# Side-chain chemistry at a nanobody interface with bacterial S23 ribosomal protein

The site on bacterial S23 ribosomal protein is largely helical, with leucine and methionine interspersed among acidic and basic residues. A binder must cover nonpolar surface there while leaving the neighboring charges either paired or exposed to water.

Target sequence: MVENKFNFEDLRVYQLVLELVDRIYELTKNWPREEVFGLTNQLRRAIVSILLNIAEGSSRTKKDFKHFLDLARGSLYECIACLQVALNQKYLSREEYQELYSRLQTVSKMISALKRSIK

Starting nanobody sequence: QVQLVETGGGLVQPGGSLRLSCTASGFILRYHIMNWVRQAPGKGLEWLSGILPVGGAASYADSVKGRFTISRDNAKNTLYLQMNSLQPDDTAVYFCARQGPESLWIDSYIFDYWGQGTQVTVSS

Computed backbone of the complex, before any changes:
């Protein structure tokens, strides 16, 4: 058991995004090779960016943290757009798309709730 | 529209068992943190058990640890609570509840939806 944790590790939204990163890396492993530097790269960077903005923002002032949460939401929107392209290209099944969409909606709501909690 | 419907309550003798079911509609249950909560007559709400999304790690209140088991069936979009070794003080209305976005910390329990509940009565 880790004795000390950084404060962001105890945020529920951080843990949920971490699980989504794993899911997206698993799902994108078999996408066409021509997407390695295209849509695959774009989506992986976007989902990881959500995580990184939450972590970095937690180290800053309250005002800065709110700004980093806005950046995290922007990266979340980028994920949705990438997933819609992937669905249209048939890289994702409809079921996989609905899974990711639903989980990202939950994350989006949690980002808003976290932002509201910062005074 | 999000809806949760609990079933499986009833009258049982001390030492008996029941399995509660909670059928979800309007969302995919396994992608949310789901919980069981009860309210005994004249008492407040007591959290019993929760299950994390996807990976499914479960947690339990000390009062039910070892006797109750939370689980889910993805195909039926249904959450379960297996209750064994029931005692009279387990008599309560049992609710299934979805954890809401206001639950900011991993040990915070704020619910955004729950059902009307199902009555469990443990009596000789």
């Amino acid at each position: 058991m880790v004795e000390n944790k950084f404060n962001f590790e105890d945020l529920r939204v951080y843990q949920l995004v971490l699980e989504l990163v794993d899911r997206i890396y698993e799902l994108t492993k078999n996408w066409p090779r021509e997407e390695v530097f295209g849509l695959t790269n774009q989506l992986r960077r976007a989902i990881v960016s959500i995580l990184l903005n939450i972590a970095e923002g937690s180290s800053r002032t309250k005002k800065d943290f709110k700004h980093f949460l806005d950046l995290a939401r922007g990266s979340l929107y980028e994920c949705i757009a990438c997933l819609q392209v992937a669905l249209n290209q048939k890289y994702l099944s409809r079921e996989e798309y609905q899974e990711l969409y639903s989980r990202l909606q939950t994350v989006s709501k949690m980002i808003s709730a976290l932002k509201r909690s910062i005074k | 529209q999000v809806q949760l419907v609990e079933t499986g309550g009833g009258l049982v003798q001390p030492g008996g068992s029941l399995r509660l079911s909670c059928t979800a509609s309007g969302f995919i249950l396994r992608y949310h943190i789901m919980n069981w909560v009860r309210q005994a007559p004249g008492k407040g709400l007591e959290w019993l058990s929760g299950i994390l999304p996807v990976g499914g790690a479960a947690s339990y209140a000390d009062s039910v640890k070892g006797r109750f088991t939370i689980s889910r069936d993805n195909a039926k979009n249904t959450l379960y609570l297996q209750m064994n070794s029931l005692q009279p003080d387990d008599t309560a209305v049992y609710f299934c509840a979805r954890q809401g976005p206001e639950s900011l910390w991993i040990d915070s329990y704020i619910f955004d939806y729950w059902g009307q509940g199902t009555q469990v009565t443990v009596s000789s």

All structures and outcomes here come from computed predictions, not from measurements. Numbering is sequential along each chain and follows no antibody scheme. Each candidate edits the reference, which is the best nanobody so far.

## CDR3 and its neighboring loops

The first candidate carries Trp105→Ala, which is predicted to be strongly destabilizing for binding. In the reference, this CDR3 tryptophan lies against target Asp10 and Leu11 and makes a backbone hydrogen bond with target Arg12. The alanine variant has no reliable modelled pose, plausibly because a methyl group cannot replace the broad indole surface.

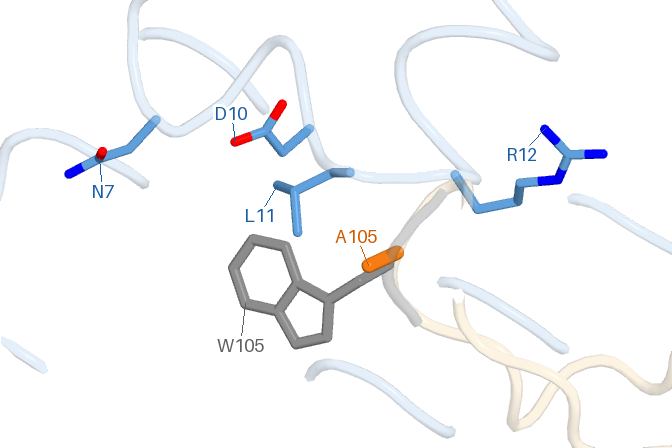
Trp105→Ala is shown near target Asp10, Leu11 and Arg12, with the old side chain gray, the new one orange and target residues blue. Throughout, dashed lines are the polar contacts of just the one model drawn; the text goes by what most predictions agree on, which may be fewer bonds.

In terms of predicted binding, Gln99→Asp with Pro101→Gln is a large step backward. In the reference CDR3, Gln99 grazes target Arg12, while Pro101 rests on target Lys109 and Met110. The variant cannot be placed with confidence. Losing proline's rigidity and nonpolar contact may matter, but the two edits cannot be separated.

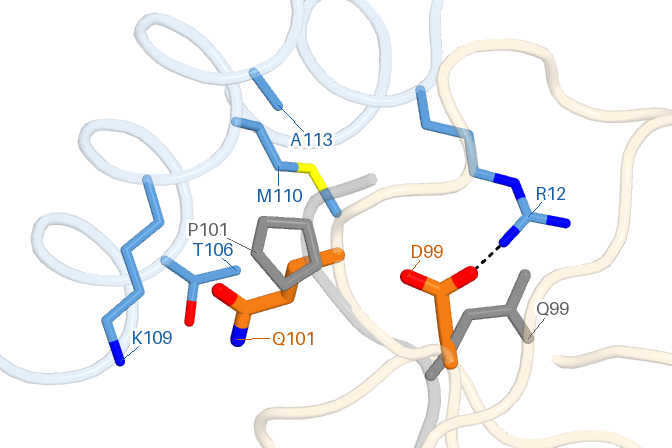
Gln99→Asp and Pro101→Gln are shown with target Arg12, Lys109 and Met110.

Under Tyr31→Asp and Ser103→Ala, the interface is expected to weaken. Tyr31 of CDR1 covers target Glu99 and Arg103, and Ser103 of CDR3 has a backbone hydrogen bond with target Arg12. No dependable pose emerges for the variant. Its aspartate could be repelled by target Glu99, although the missing serine hydroxyl may also contribute.

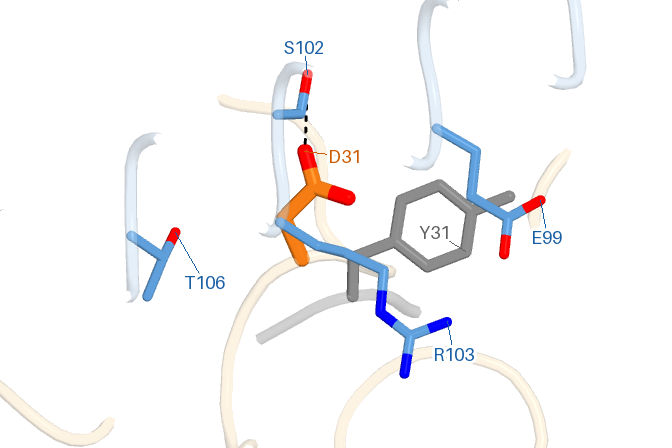
Tyr31→Asp is shown with target Glu99, Ser102 and Arg103.

In the candidate combining Gly55→Ser and Ile106→Pro, the modelled hold on the target is stronger, and both edits enter the reference. Position 55 in CDR2 makes no persistent contact before or after. Binder Pro106 still touches target Asp10 but, lacking an amide hydrogen, loses the main-chain hydrogen bond to it. Backbone bonds from binder positions 105, 106 and 108 to target Arg12 also disappear, so the contacts do not explain the gain.

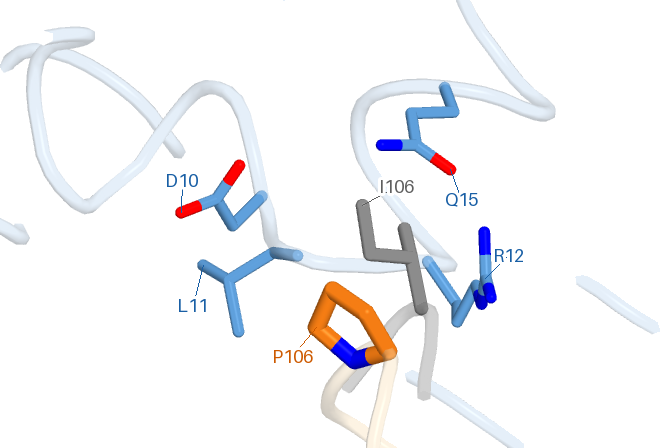
Ile106→Pro is shown with target Asp10, Arg12 and Gln15.

Gln99→Ile is predicted to come out ahead of the reference and is carried forward. The glutamine has no lasting contact at this stage, whereas isoleucine brushes target Arg12. Binder Ser103, Trp105 and Ser108 gain backbone hydrogen bonds with that arginine, suggesting that the branched side chain helps indirectly by shaping CDR3.

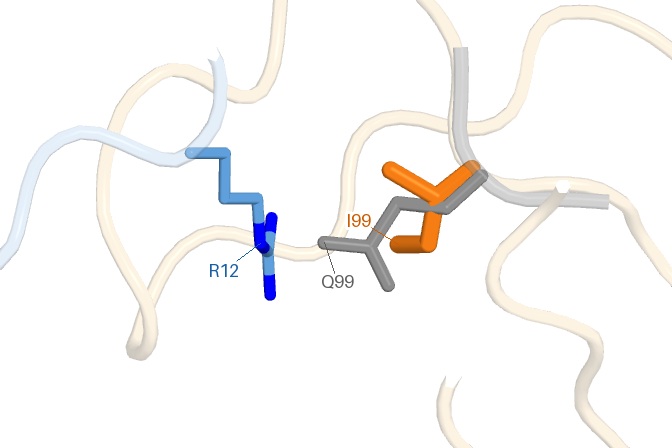
Gln99→Ile is shown beside target Arg12.

With Gly100→Ser and Pro106→Ile, the nanobody is computed to hold the target more firmly, and this candidate becomes the reference. Binder Ser100 lightly touches target Met110, where glycine has no steady contact. The restored Ile106 regains the main-chain bond to target Asp10 and extends its packing to target Arg12 and Gln15. That pairing is a plausible source of the gain, though neither edit is isolated.

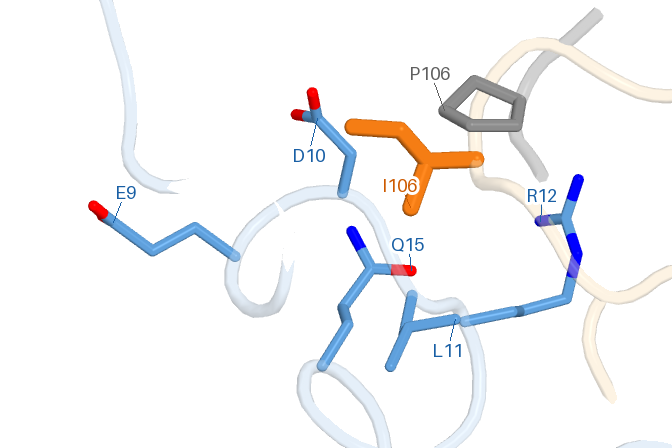
Pro106→Ile is shown with target Asp10, Arg12 and Gln15.

## The helical surface facing CDR1 and CDR2

The next candidate pairs Val54→Ile in CDR2 with Leu104→Ile in CDR3. The predicted effect is stabilizing, and both edits are kept. Binder Val54 contacts target Glu99 and Arg103, whereas the larger Ile54 lies against target Glu19, Leu20, Arg23 and Arg103 and makes a backbone hydrogen bond with Glu19. Binder Ile104 preserves leucine's main-chain bond to target Arg12 and its packing against target Ala113 and Leu114, and adds Ser117. Either edit could improve the fit.

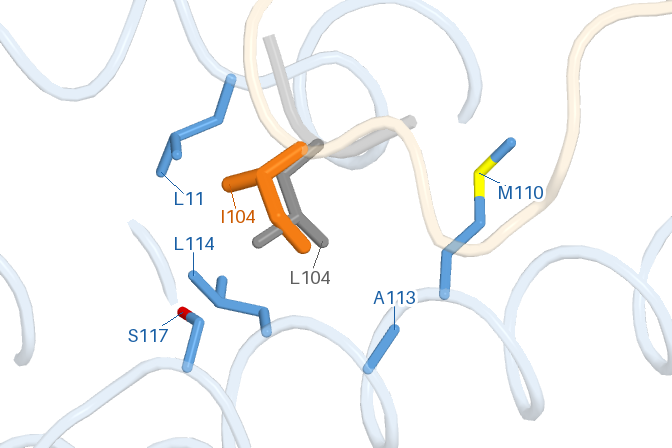
Leu104→Ile is shown with target Ala113, Leu114 and Ser117.

For modelled binding, Tyr31→Arg is a step back from the reference. The arginine keeps contact with target Glu99 and Ser102 but loses target Arg103 and forms no salt bridge. Together with the aspartate candidate, this suggests that a neutral ring suits this patch of mixed charge better than either charge does.

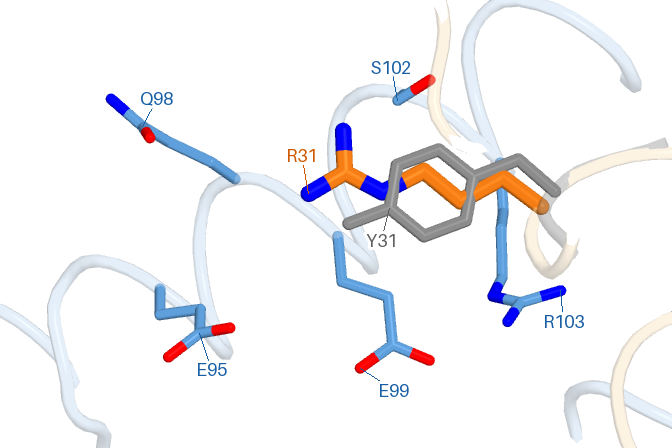
Tyr31→Arg is shown with target Glu99, Ser102 and Arg103.

Under Ile33→Met and Ile54→Asn, the predicted interface becomes weaker. Position 33 in CDR1 exchanges contact with target Leu16 for Arg12. Binder Asn54 retains the backbone bond with target Glu19 but no longer reaches target Leu20 or Arg103. A polar amide probably suits this partly nonpolar surface poorly, though the methionine may share the cost.

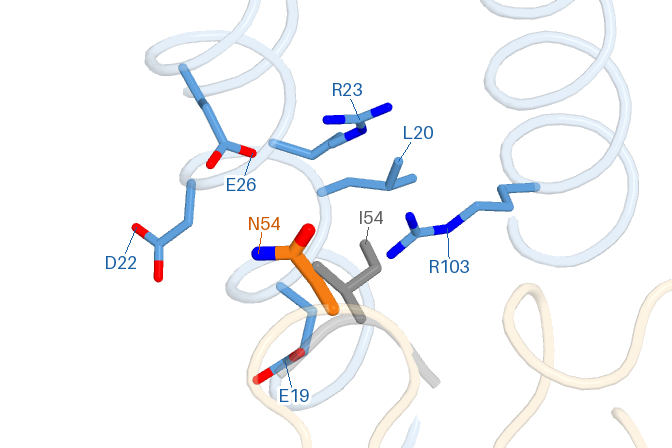
Ile54→Asn is shown with target Glu19, Leu20, Arg23 and Arg103.

In the Leu52→Gly candidate, the computed hold on the target is weaker. This CDR2 leucine lies across target Gln15 and Glu19, and glycine maintains neither contact. Binder Arg30 also loses its salt bridge to target Glu99 and its backbone bond with target Arg103, so removing the side chain may disturb the adjacent loop as well.

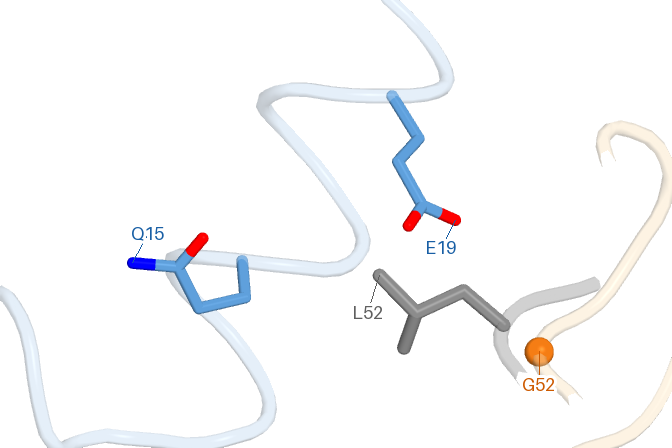
Leu52→Gly is shown with target Gln15 and Glu19.

Ser55→Arg with Tyr109→Phe is expected to fall behind the reference. Binder Ser55 by now forms both backbone and side-chain hydrogen bonds with target Glu19, which arginine trades for a salt bridge to target Glu26. In CDR3, Phe109 only skims target Arg12, against which the tyrosine sits closely. The new ion pair apparently fails to offset these losses.

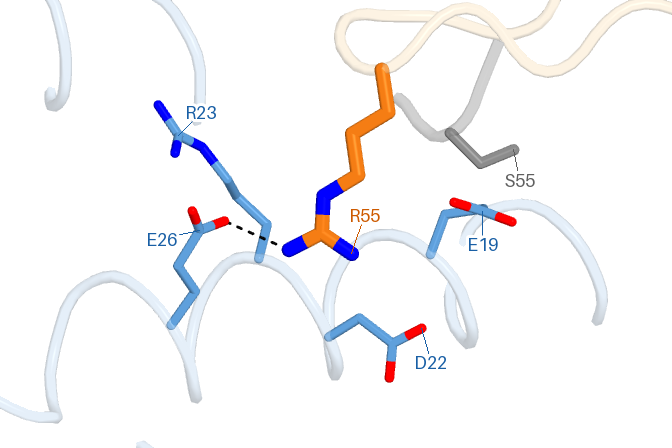
Ser55→Arg is shown with target Glu19 and Glu26.

## The CDR3 tip and contacts across the site

With Ile54→Leu and Ile104→Leu, the nanobody is predicted to hold the target less firmly. Binder Leu54 touches the same residues as isoleucine, while Leu104 loses target Ser117 and binder Ile106 loses target Gln15. Because these side chains are isomers, the difference probably reflects where they branch.

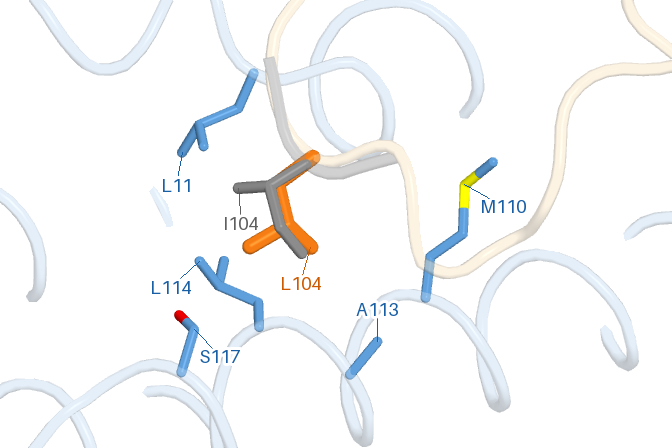
Ile104→Leu is shown with target Ala113, Leu114 and Ser117.

Another candidate carries Ile54→Arg and Ile104→Met, and the computed effect is strongly destabilizing. Binder Arg54 reaches target Glu26 for a salt bridge, but it abandons target Glu19, Leu20 and Arg103 and brings positive charge close to target Arg23. Binder Met104 keeps its main-chain bond yet loses target Ala113. Repulsion and poorer packing may both contribute.

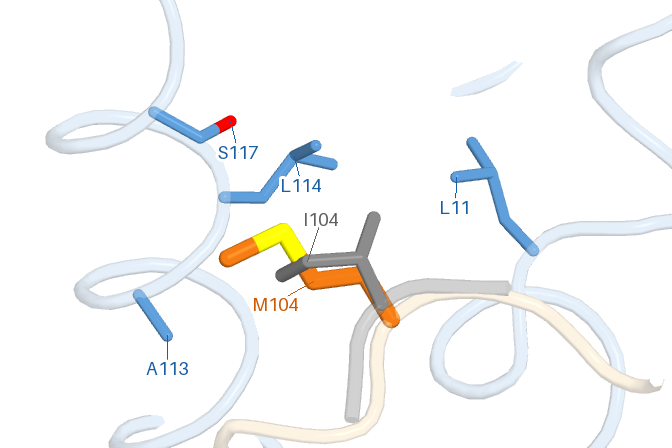
Ile104→Met is shown with target Ala113, Leu114 and Ser117.

In terms of expected binding, Trp105→Leu with Ile106→Arg is a major setback. The reference residues together cover target Asp10, Leu11, Arg12 and Gln15, and the variant yields no trustworthy pose. Possible causes are the loss of the indole and the addition of positive charge near target Arg12.

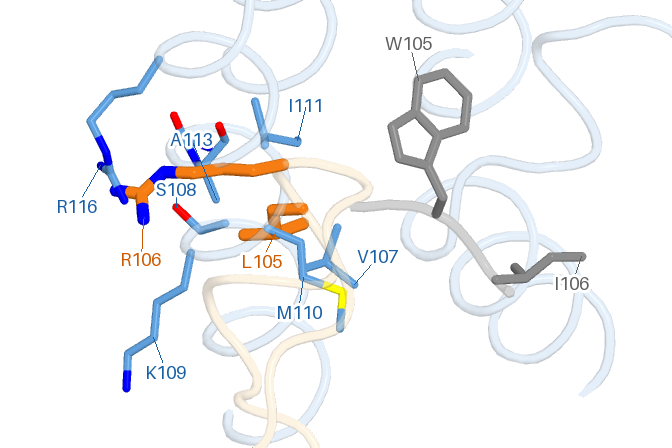
Trp105→Leu and Ile106→Arg are shown with the variant laid onto the reference pose, with target Lys109, Met110, Ala113 and Arg116 among the residues drawn.

Under Arg30→Ser and Ile104→Leu, the modelled interface is about as strong as before, and the reference stands. In CDR1, Ser30 keeps the backbone bond with target Arg103 while shedding both a salt bridge to target Glu99 and a like-charge approach to Arg103, changes that may cancel. Binder Leu104 again loses target Ser117. This hints that Leu54 accounts for the double-leucine penalty, unless Ser30 masks a cost here.

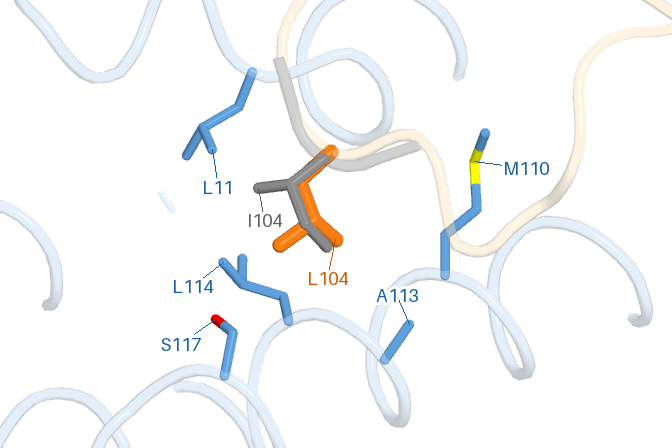
Ile104→Leu is shown with target Leu11, Ala113, Leu114 and Ser117.

## The complete interface

The best design overall is the reference established by Val54→Ile and Leu104→Ile, which also carries Gly55→Ser, Gln99→Ile and Gly100→Ser. Its interface is modelled with confidence, and its predicted binding is far better than that of the starting nanobody.

Final sequence: QVQLVETGGGLVQPGGSLRLSCTASGFILRYHIMNWVRQAPGKGLEWLSGILPISGAASYADSVKGRFTISRDNAKNTLYLQMNSLQPDDTAVYFCARISPESIWIDSYIFDYWGQGTQVTVSS

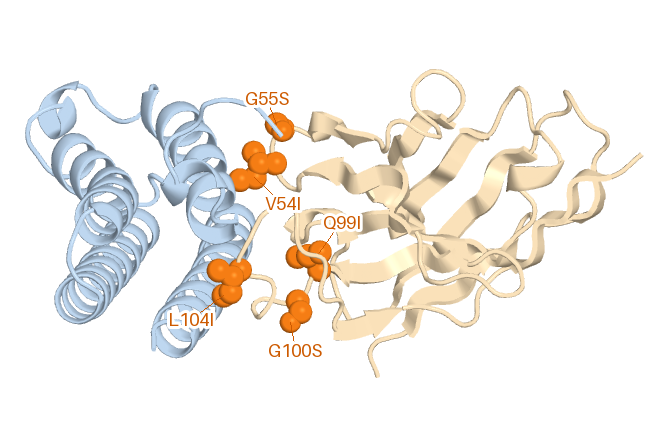
The final complex is shown with the target pale blue, the nanobody pale orange and side chains that differ from the start as orange spheres.

The predictions favor a CDR3 that pairs its main chain with target Asp10 and Arg12 through binder positions 106 and 104. Branched nonpolar side chains suit both, with tryptophan between them and isoleucine at position 99. Nearby, binder Pro101 covers target Lys109 and Met110, and binder Glu102, which no candidate alters, pairs with target Arg116.

In the other loops, the favored binder residues are an aromatic Tyr31 against target Glu99 and Arg103, aliphatic Leu52 and Ile54 along the helix bearing target Glu19, and a small Ser55 that hydrogen-bonds to that glutamate. Binder position 30 appears more tolerant. The predictions argue against truncating binder Trp105 or Leu52 and against placing charge on the packing positions, although much of the evidence on charge comes from paired edits. On this surface, they favor close packing and hydrogen bonds over added salt bridges.